# A nanobody against a DUF2508 protein, step by step

Our starting design is a nanobody of 119 residues, and its target is a DUF2508 domain-containing protein from Oscillospiraceae.

Target sequence: MKEAFGPADNIADGKMYLRLAADMDNRIAELRDRFNSTGDMQFYYKIQELKKIRREHRDTAALLLRRGELREREKAGKGEHCR

Starting nanobody: QVQLVESGGGLVQAGGTLKLSCAASGSWYSITSMAWYRQAPGKQRELVASITSGGSTNYADSVKGRFTISKDNAENTLYLRMNSLKPEDTAVYYCKARGFEGLRGYDYWGQGTQVTVSS

Every structure and outcome we discuss is computed, and none is measured. Numbering runs sequentially along each chain, with no antibody scheme applied.

The nanobody lays CDR1 against the target's helices, with CDR2 alongside at target Asp23. CDR3 touches the helices too, then follows the target's N-terminal loop through backbone hydrogen bonds. Each step makes replacements in the best design so far, which we call the incumbent.

## 1. G54E and L103I

In CDR2, Gly54 has no steady contact, while Leu103 in CDR3 rests against target Leu63 and Leu64. The predicted affinity conferred by G54E and L103I trails that of the incumbent. No reliable pose emerges, so we cannot tell whether the new charge or the altered branching is responsible.

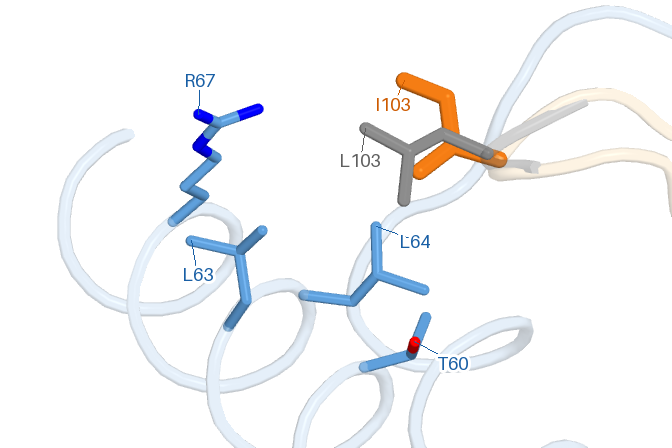
L103I near target Thr60, Leu63, Leu64 and Arg67, with the old side chain gray, the new one orange and target residues blue. In every panel, a dashed line is a polar contact in that particular model; the text counts only contacts that most of the models share.

## 2. R98K, G99R, Y106M and D107H

We stay in CDR3. Arg98 leans on target Phe5, which Gly99 grazes. Tyr106 covers target Lys2, Glu3 and Ala4, and Asp107 pairs its backbone with Glu3. Consider the four replacements together, which tend to worsen predicted binding. The placement is uncertain, but methionine may be a poor substitute for a flat ring along this loop.

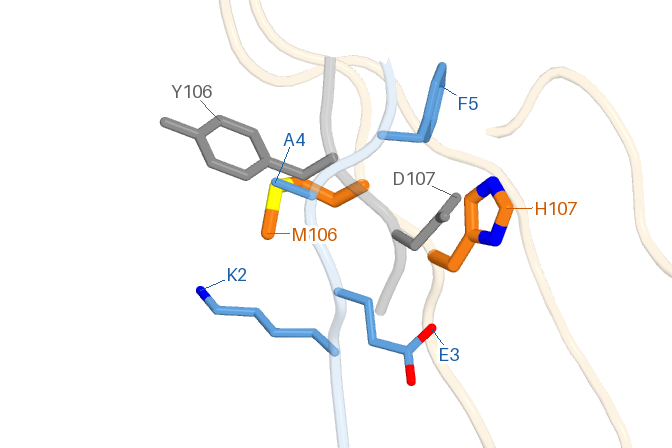
Y106M and D107H beside target Lys2, Glu3, Ala4 and Phe5.

## 3. S30L and G105A

Ser30 in CDR1 only brushes target Tyr17, Leu20 and His57, and Gly105 in CDR3 bonds to the backbone of target Phe5. We build the S30L, G105A variant from the incumbent. It is predicted to be the stronger binder, and we carry it forward.

Leu30 settles against Tyr17 and His57, and binder Phe100 gains target Leu20. Ala105 has no steady contact, and binder Tyr29 loses target Met24, Glu49 and Leu50. Leucine plausibly fills space that serine leaves open, although neither replacement is isolated.

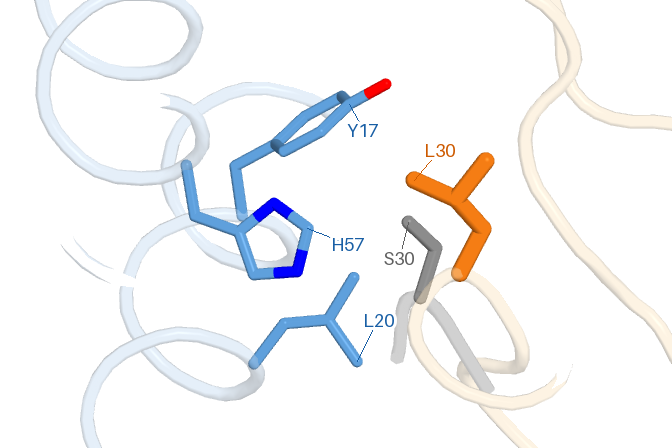
S30L among target Tyr17, Leu20 and His57.

## 4. L30I and S33A

Leu30 now lies against target Tyr17 and His57, while Ser33, also in CDR1, has no lasting partner. Swapping in L30I and S33A leaves a much weaker predicted binder, with no dependable pose. Isoleucine branches closer to the backbone and may fit those rings poorly, or Ser33 may support its own loop.

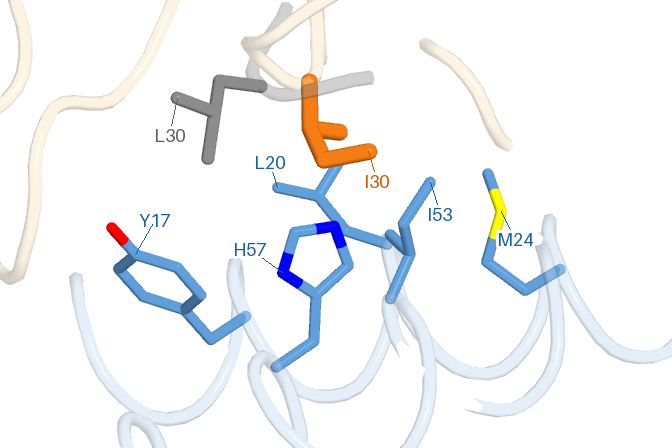
L30I laid onto the earlier pose, with target Tyr17, Leu20, Met24, Ile53 and His57.

## 5. R98N and F100M

In this incumbent's CDR3, Arg98 has no steady contact, whereas Phe100 nestles among target Asp13, Met16, Tyr17 and Leu20. The R98N, F100M variant engages the target far less strongly than the incumbent in the prediction. Its position is unresolved. Losing the ring is a reasonable suspect, since flexible methionine offers no broad, rigid face.

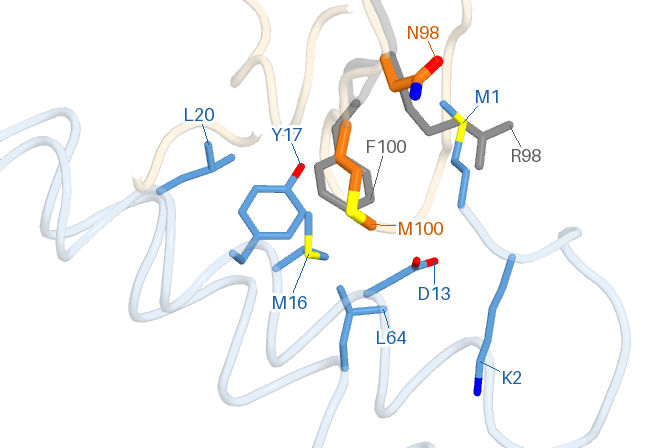
F100M and R98N laid onto the earlier pose, with target Met1, Lys2, Asp13, Met16, Tyr17, Leu20 and Leu64.

## 6. W28G and L30W

Back in CDR1, Trp28 meets target Met24 and Arg27, and Leu30 meets Tyr17 and His57. Under W28G and L30W, predicted affinity goes down sharply, and no convincing pose remains. Glycine gives up a large contact surface, and tryptophan may overcrowd the space leucine occupies.

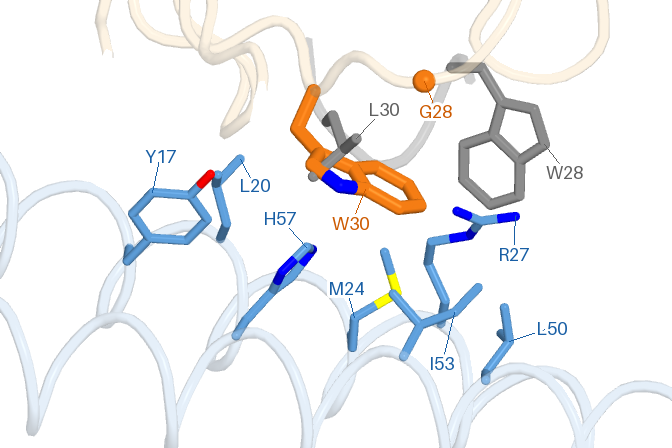
L30W and W28G with target Tyr17, Leu20, Met24, Arg27, Leu50, Ile53 and His57.

## 7. L30S, G99L, A105G and D107Y

Leu30 holds target Tyr17 and His57. In CDR3, Gly99 and Ala105 lack steady partners, and Asp107 skims target Met1. The expected affinity conferred by these replacements trails the incumbent's. They undo step 3 while adding bulk to CDR3, and without a trustworthy pose we cannot separate those effects.

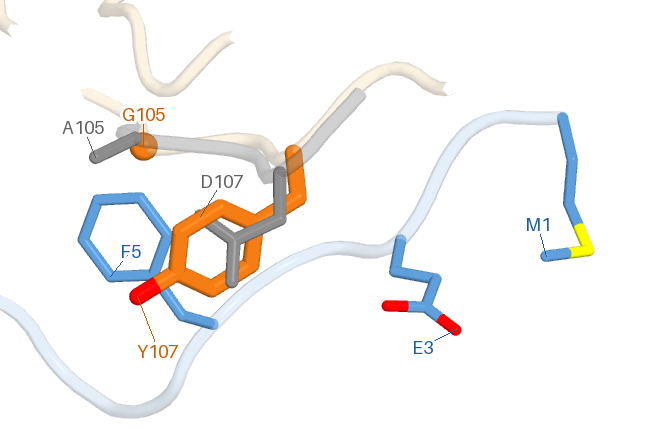
D107Y and A105G near target Met1, Glu3 and Phe5.

## 8. Y29F and L103T

Tyr29 in CDR1 touches target Ile53 and makes a backbone hydrogen bond to His57, while Leu103 in CDR3 touches target Leu64. Consider Y29F with L103T, which tends to worsen modelled binding. The pose is uncertain, but small, polar threonine may cover Leu64 poorly, and the tyrosine hydroxyl could also matter.

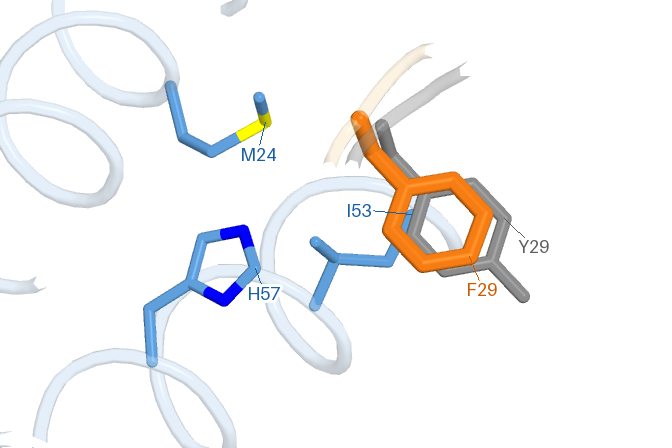
Y29F beside target Met24, Ile53 and His57.

## 9. F100I

Phe100 spans target Asp13, Met16, Tyr17 and Leu20. Built from the incumbent, the F100I variant is predicted to be by far the weaker binder, with no settled pose. This replacement comes alone, so it tells us that hydrophobicity is not enough here. The site probably needs an aromatic ring's reach and flatness.

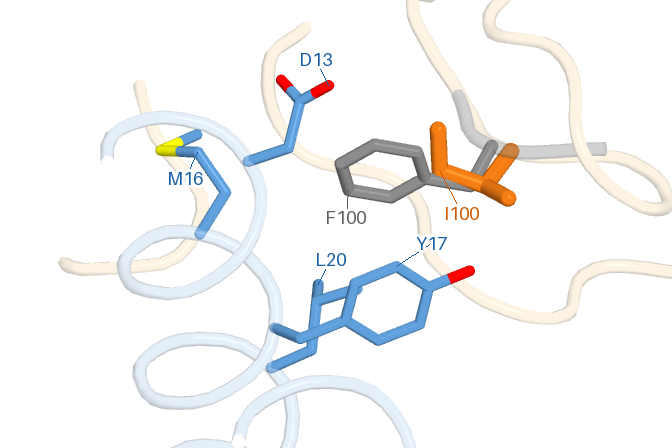
F100I laid onto the earlier pose, with target Asp13, Met16, Tyr17 and Leu20.

## 10. S53I

The binder's Ser53, in CDR2, makes only glancing contact with target Arg19, Leu20 and Asp23. Swapping in S53I gives a stronger predicted binder, our new incumbent. Isoleucine sits against Leu20, and the gain likely comes from covering that nonpolar side chain better than serine can.

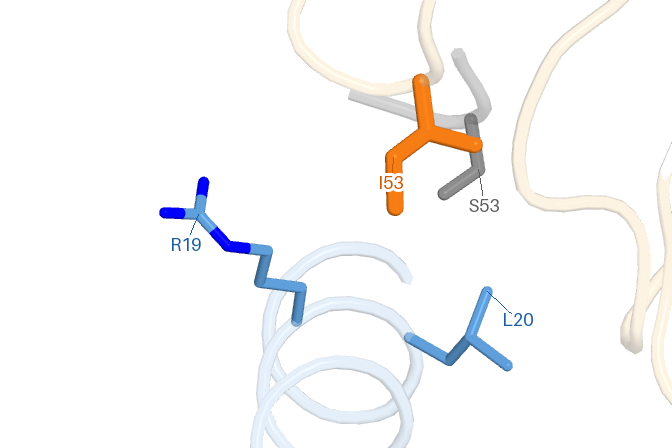
S53I beside target Arg19 and Leu20.

## 11. L30S, R98P, Y106L and Y108I

Leu30 contacts target Tyr17 and His57. Along the target's loop, binder Arg98 meets Phe5, Tyr106 covers Lys2 through Ala4, and Tyr108 meets Lys2. The variant with all four replacements is modelled to engage much less strongly than the incumbent. We get no reliable pose, perhaps because packing is stripped from helices and loop at once, while proline constrains CDR3.

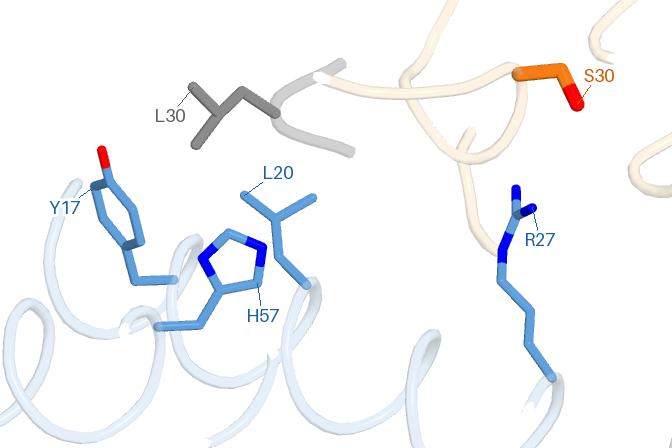
L30S laid onto the earlier pose, with target Tyr17, Leu20, Arg27 and His57.

## 12. L30S and D107N

Leu30 again starts against target Tyr17 and His57, and Asp107 is paired with the backbone of target Glu3. Under L30S and D107N, computed affinity falls steeply.

Asn107 keeps that pairing and adds contact with target Phe5. Ser30, however, merely grazes Leu20 and His57, and framework Asn73 loses its hydrogen bond to target Arg27. The missing leucine is the likelier cause, though the replacements come together.

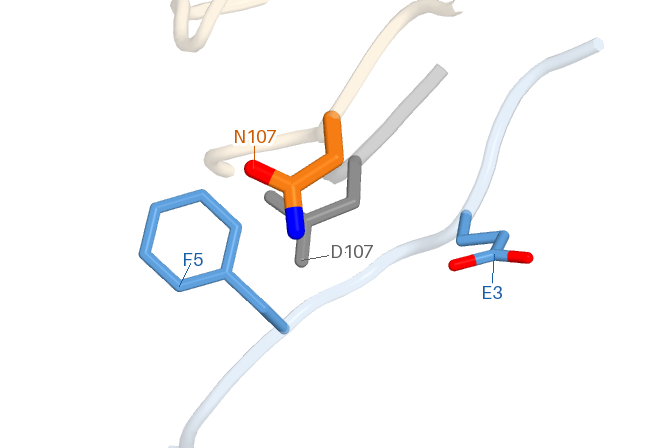
D107N beside target Glu3 and Phe5.

## 13. T52N, G54E, F100Y and L103I

Thr52 and Gly54 in CDR2 have no steady partners. Phe100 occupies its site at target Asp13, Met16, Tyr17 and Leu20, and Leu103 touches target Leu64. The predicted affinity conferred by this set exceeds the incumbent's, so we keep all four.

Tyr100 preserves the ring contacts and hydrogen-bonds to Asp13. Glu54 forms a salt bridge with target Arg19, which Asn52 brushes, and Ile103 retains Leu64. The new polar pairings could explain the gain. Notice that G54E and L103I lost in step 1, so their effect seems to depend on their company.

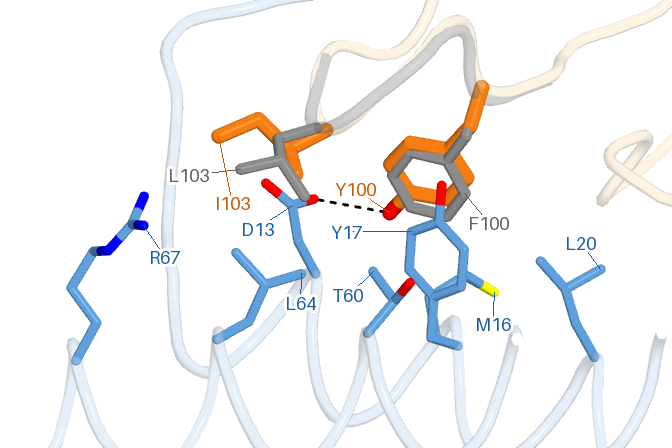
F100Y and L103I with target Asp13, Met16, Tyr17, Leu20, Thr60, Leu64 and Arg67.

## 14. T32V

Thr32 in CDR1 rests on target Met16 and Leu20. Consider T32V, which tends to worsen predicted binding greatly. Valine keeps both contacts, though binder Tyr100 loses Leu20. The contacts hardly explain so large a drop; perhaps threonine's hydroxyl helps organize the binder's loops.

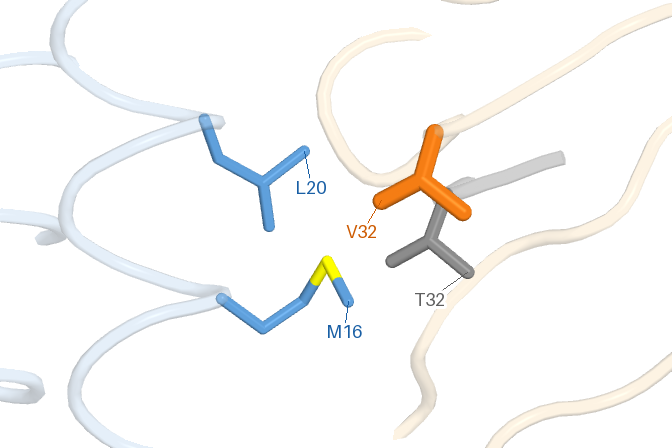
T32V against target Met16 and Leu20.

## 15. Y100S and A105L

Tyr100 fills its helical site and bonds to target Asp13. Ala105 now touches target Phe5 and pairs with its backbone. We build the Y100S, A105L variant from the incumbent, and it is much the weaker binder in the prediction.

Ser100 scarcely reaches target Met16, and Leu105 holds nothing steadily. The pose shifts: binder Leu30 loses target Tyr17 and His57, Asn73 loses its bond to Arg27, and the framework moves toward target Glu30 and Arg34. Losing the ring probably removes an anchor, though leucine may also disturb the loop pairing.

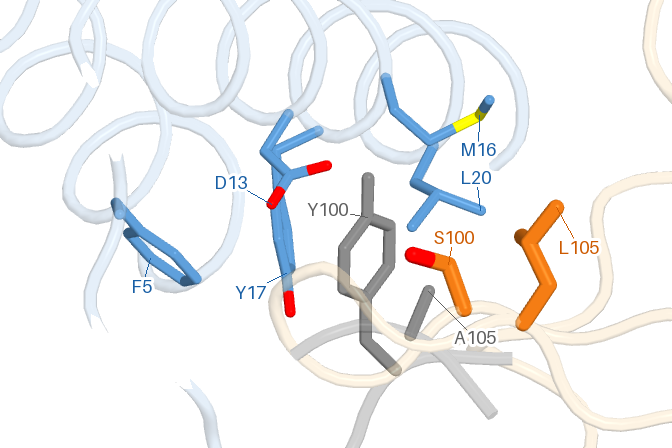
Y100S and A105L with target Phe5, Asp13, Met16, Tyr17 and Leu20.

## 16. G99A and Y108N

In CDR3, Gly99 has no steady contact and Tyr108 lies against target Lys2. Swapping in G99A and Y108N leaves a stronger predicted binder, and it becomes the incumbent.

Asn108 hydrogen-bonds to Lys2, and binder Arg104 gains target Ala4 and Ala8. In exchange, Ala105 loses its packing against target Phe5, and binder Asp107 and Trp109 lose their backbone bonds to Glu3 and Met1. Ala99 still has no partner but may stiffen CDR3, so either replacement could be helping.

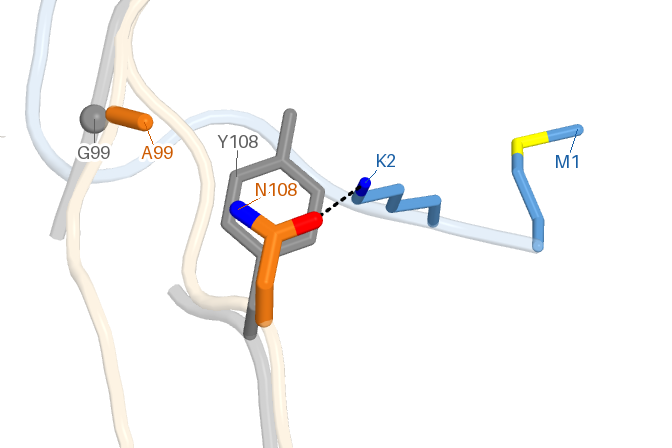
Y108N and G99A near target Met1 and Lys2.

## 17. Y29F, I53S, Y100F and E101R

Binder Tyr29 contacts target Ile53 and His57, while the binder's own Ile53 covers target Arg19, Leu20 and Asp23. Tyr100 bonds to target Asp13 from its usual site, and Glu101 forms a salt bridge with target Lys2. This variant is predicted to engage far less strongly than the incumbent, and cannot be placed reliably. Arginine may repel Lys2, while serine and phenylalanine presumably surrender the Leu20 packing and the Asp13 bond.

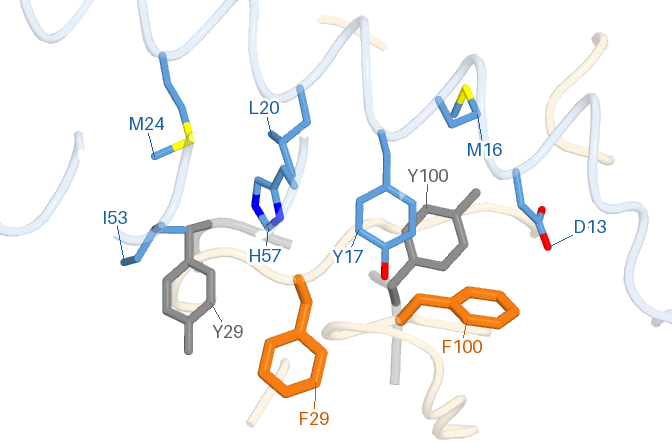
Y100F and Y29F with target Asp13, Met16, Tyr17, Leu20, Met24, Ile53 and His57.

## 18. G102L

Gly102 in CDR3 hydrogen-bonds through its backbone to target Tyr17. Under G102L, expected affinity drops heavily.

That bond survives, but binder Leu30 loses Tyr17, Tyr100 loses Leu20, and Asn73 loses its bond to Arg27. New contacts, from binder Tyr29 to target Met24 and from Asp72 to Arg34, evidently do not compensate. The loop may need glycine's small size or backbone freedom.

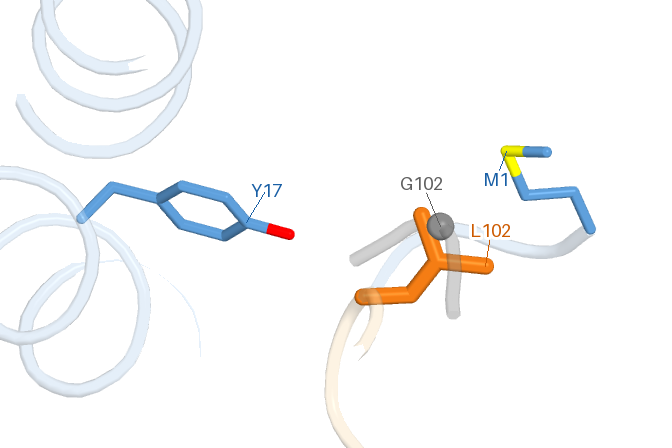
G102L with target Met1 and Tyr17.

## What this target wants

Our best design comes from step 16 and carries S30L, T52N, S53I, G54E, G99A, F100Y, L103I, G105A and Y108N. Its predicted binding is far better than the start's, with a confidently modelled interface.

Final nanobody: QVQLVESGGGLVQAGGTLKLSCAASGSWYLITSMAWYRQAPGKQRELVASINIEGSTNYADSVKGRFTISKDNAENTLYLRMNSLKPEDTAVYYCKARAYEGIRAYDNWGQGTQVTVSS

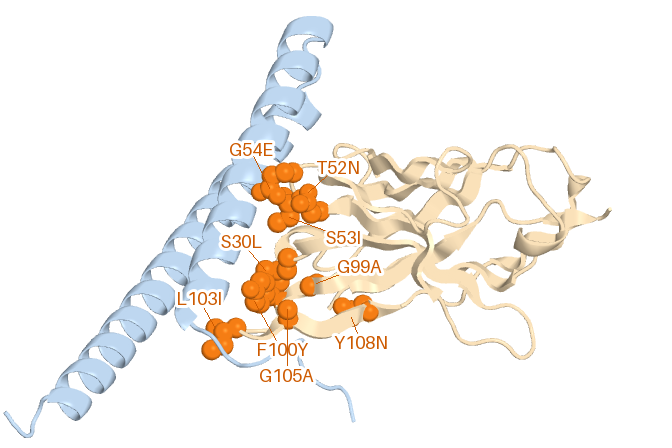
The final complex, with the target pale blue, the binder pale orange and side chains that differ from the start as orange spheres.

The predictions favor close coverage of the helical patch around target Met16, Tyr17 and Leu20. That means an aromatic ring at binder position 100, with tyrosine also reaching Asp13, plus leucine at 30 and isoleucine at 53. They also favor keeping Thr32 and Gly102, where single replacements are costly even though the direct contacts survive.

Around that patch, the favored design sets Trp28, Tyr29 and Ile103 against nonpolar helix surface, and framework Asn73 and Asn76 against target Arg27. Glu54 and Glu101 answer the positive charges of target Arg19 and Lys2. The N-terminal loop is held by binder Arg98, Arg104, Tyr106, Asn108 and the backbone of Ala105. These peripheral preferences are less certain, since none is tested alone.

Finally, the predictions argue against a nonaromatic residue at 100, valine at 32 or bulk at 102, and, more tentatively, against giving up Leu30 or placing a positive charge opposite target Lys2.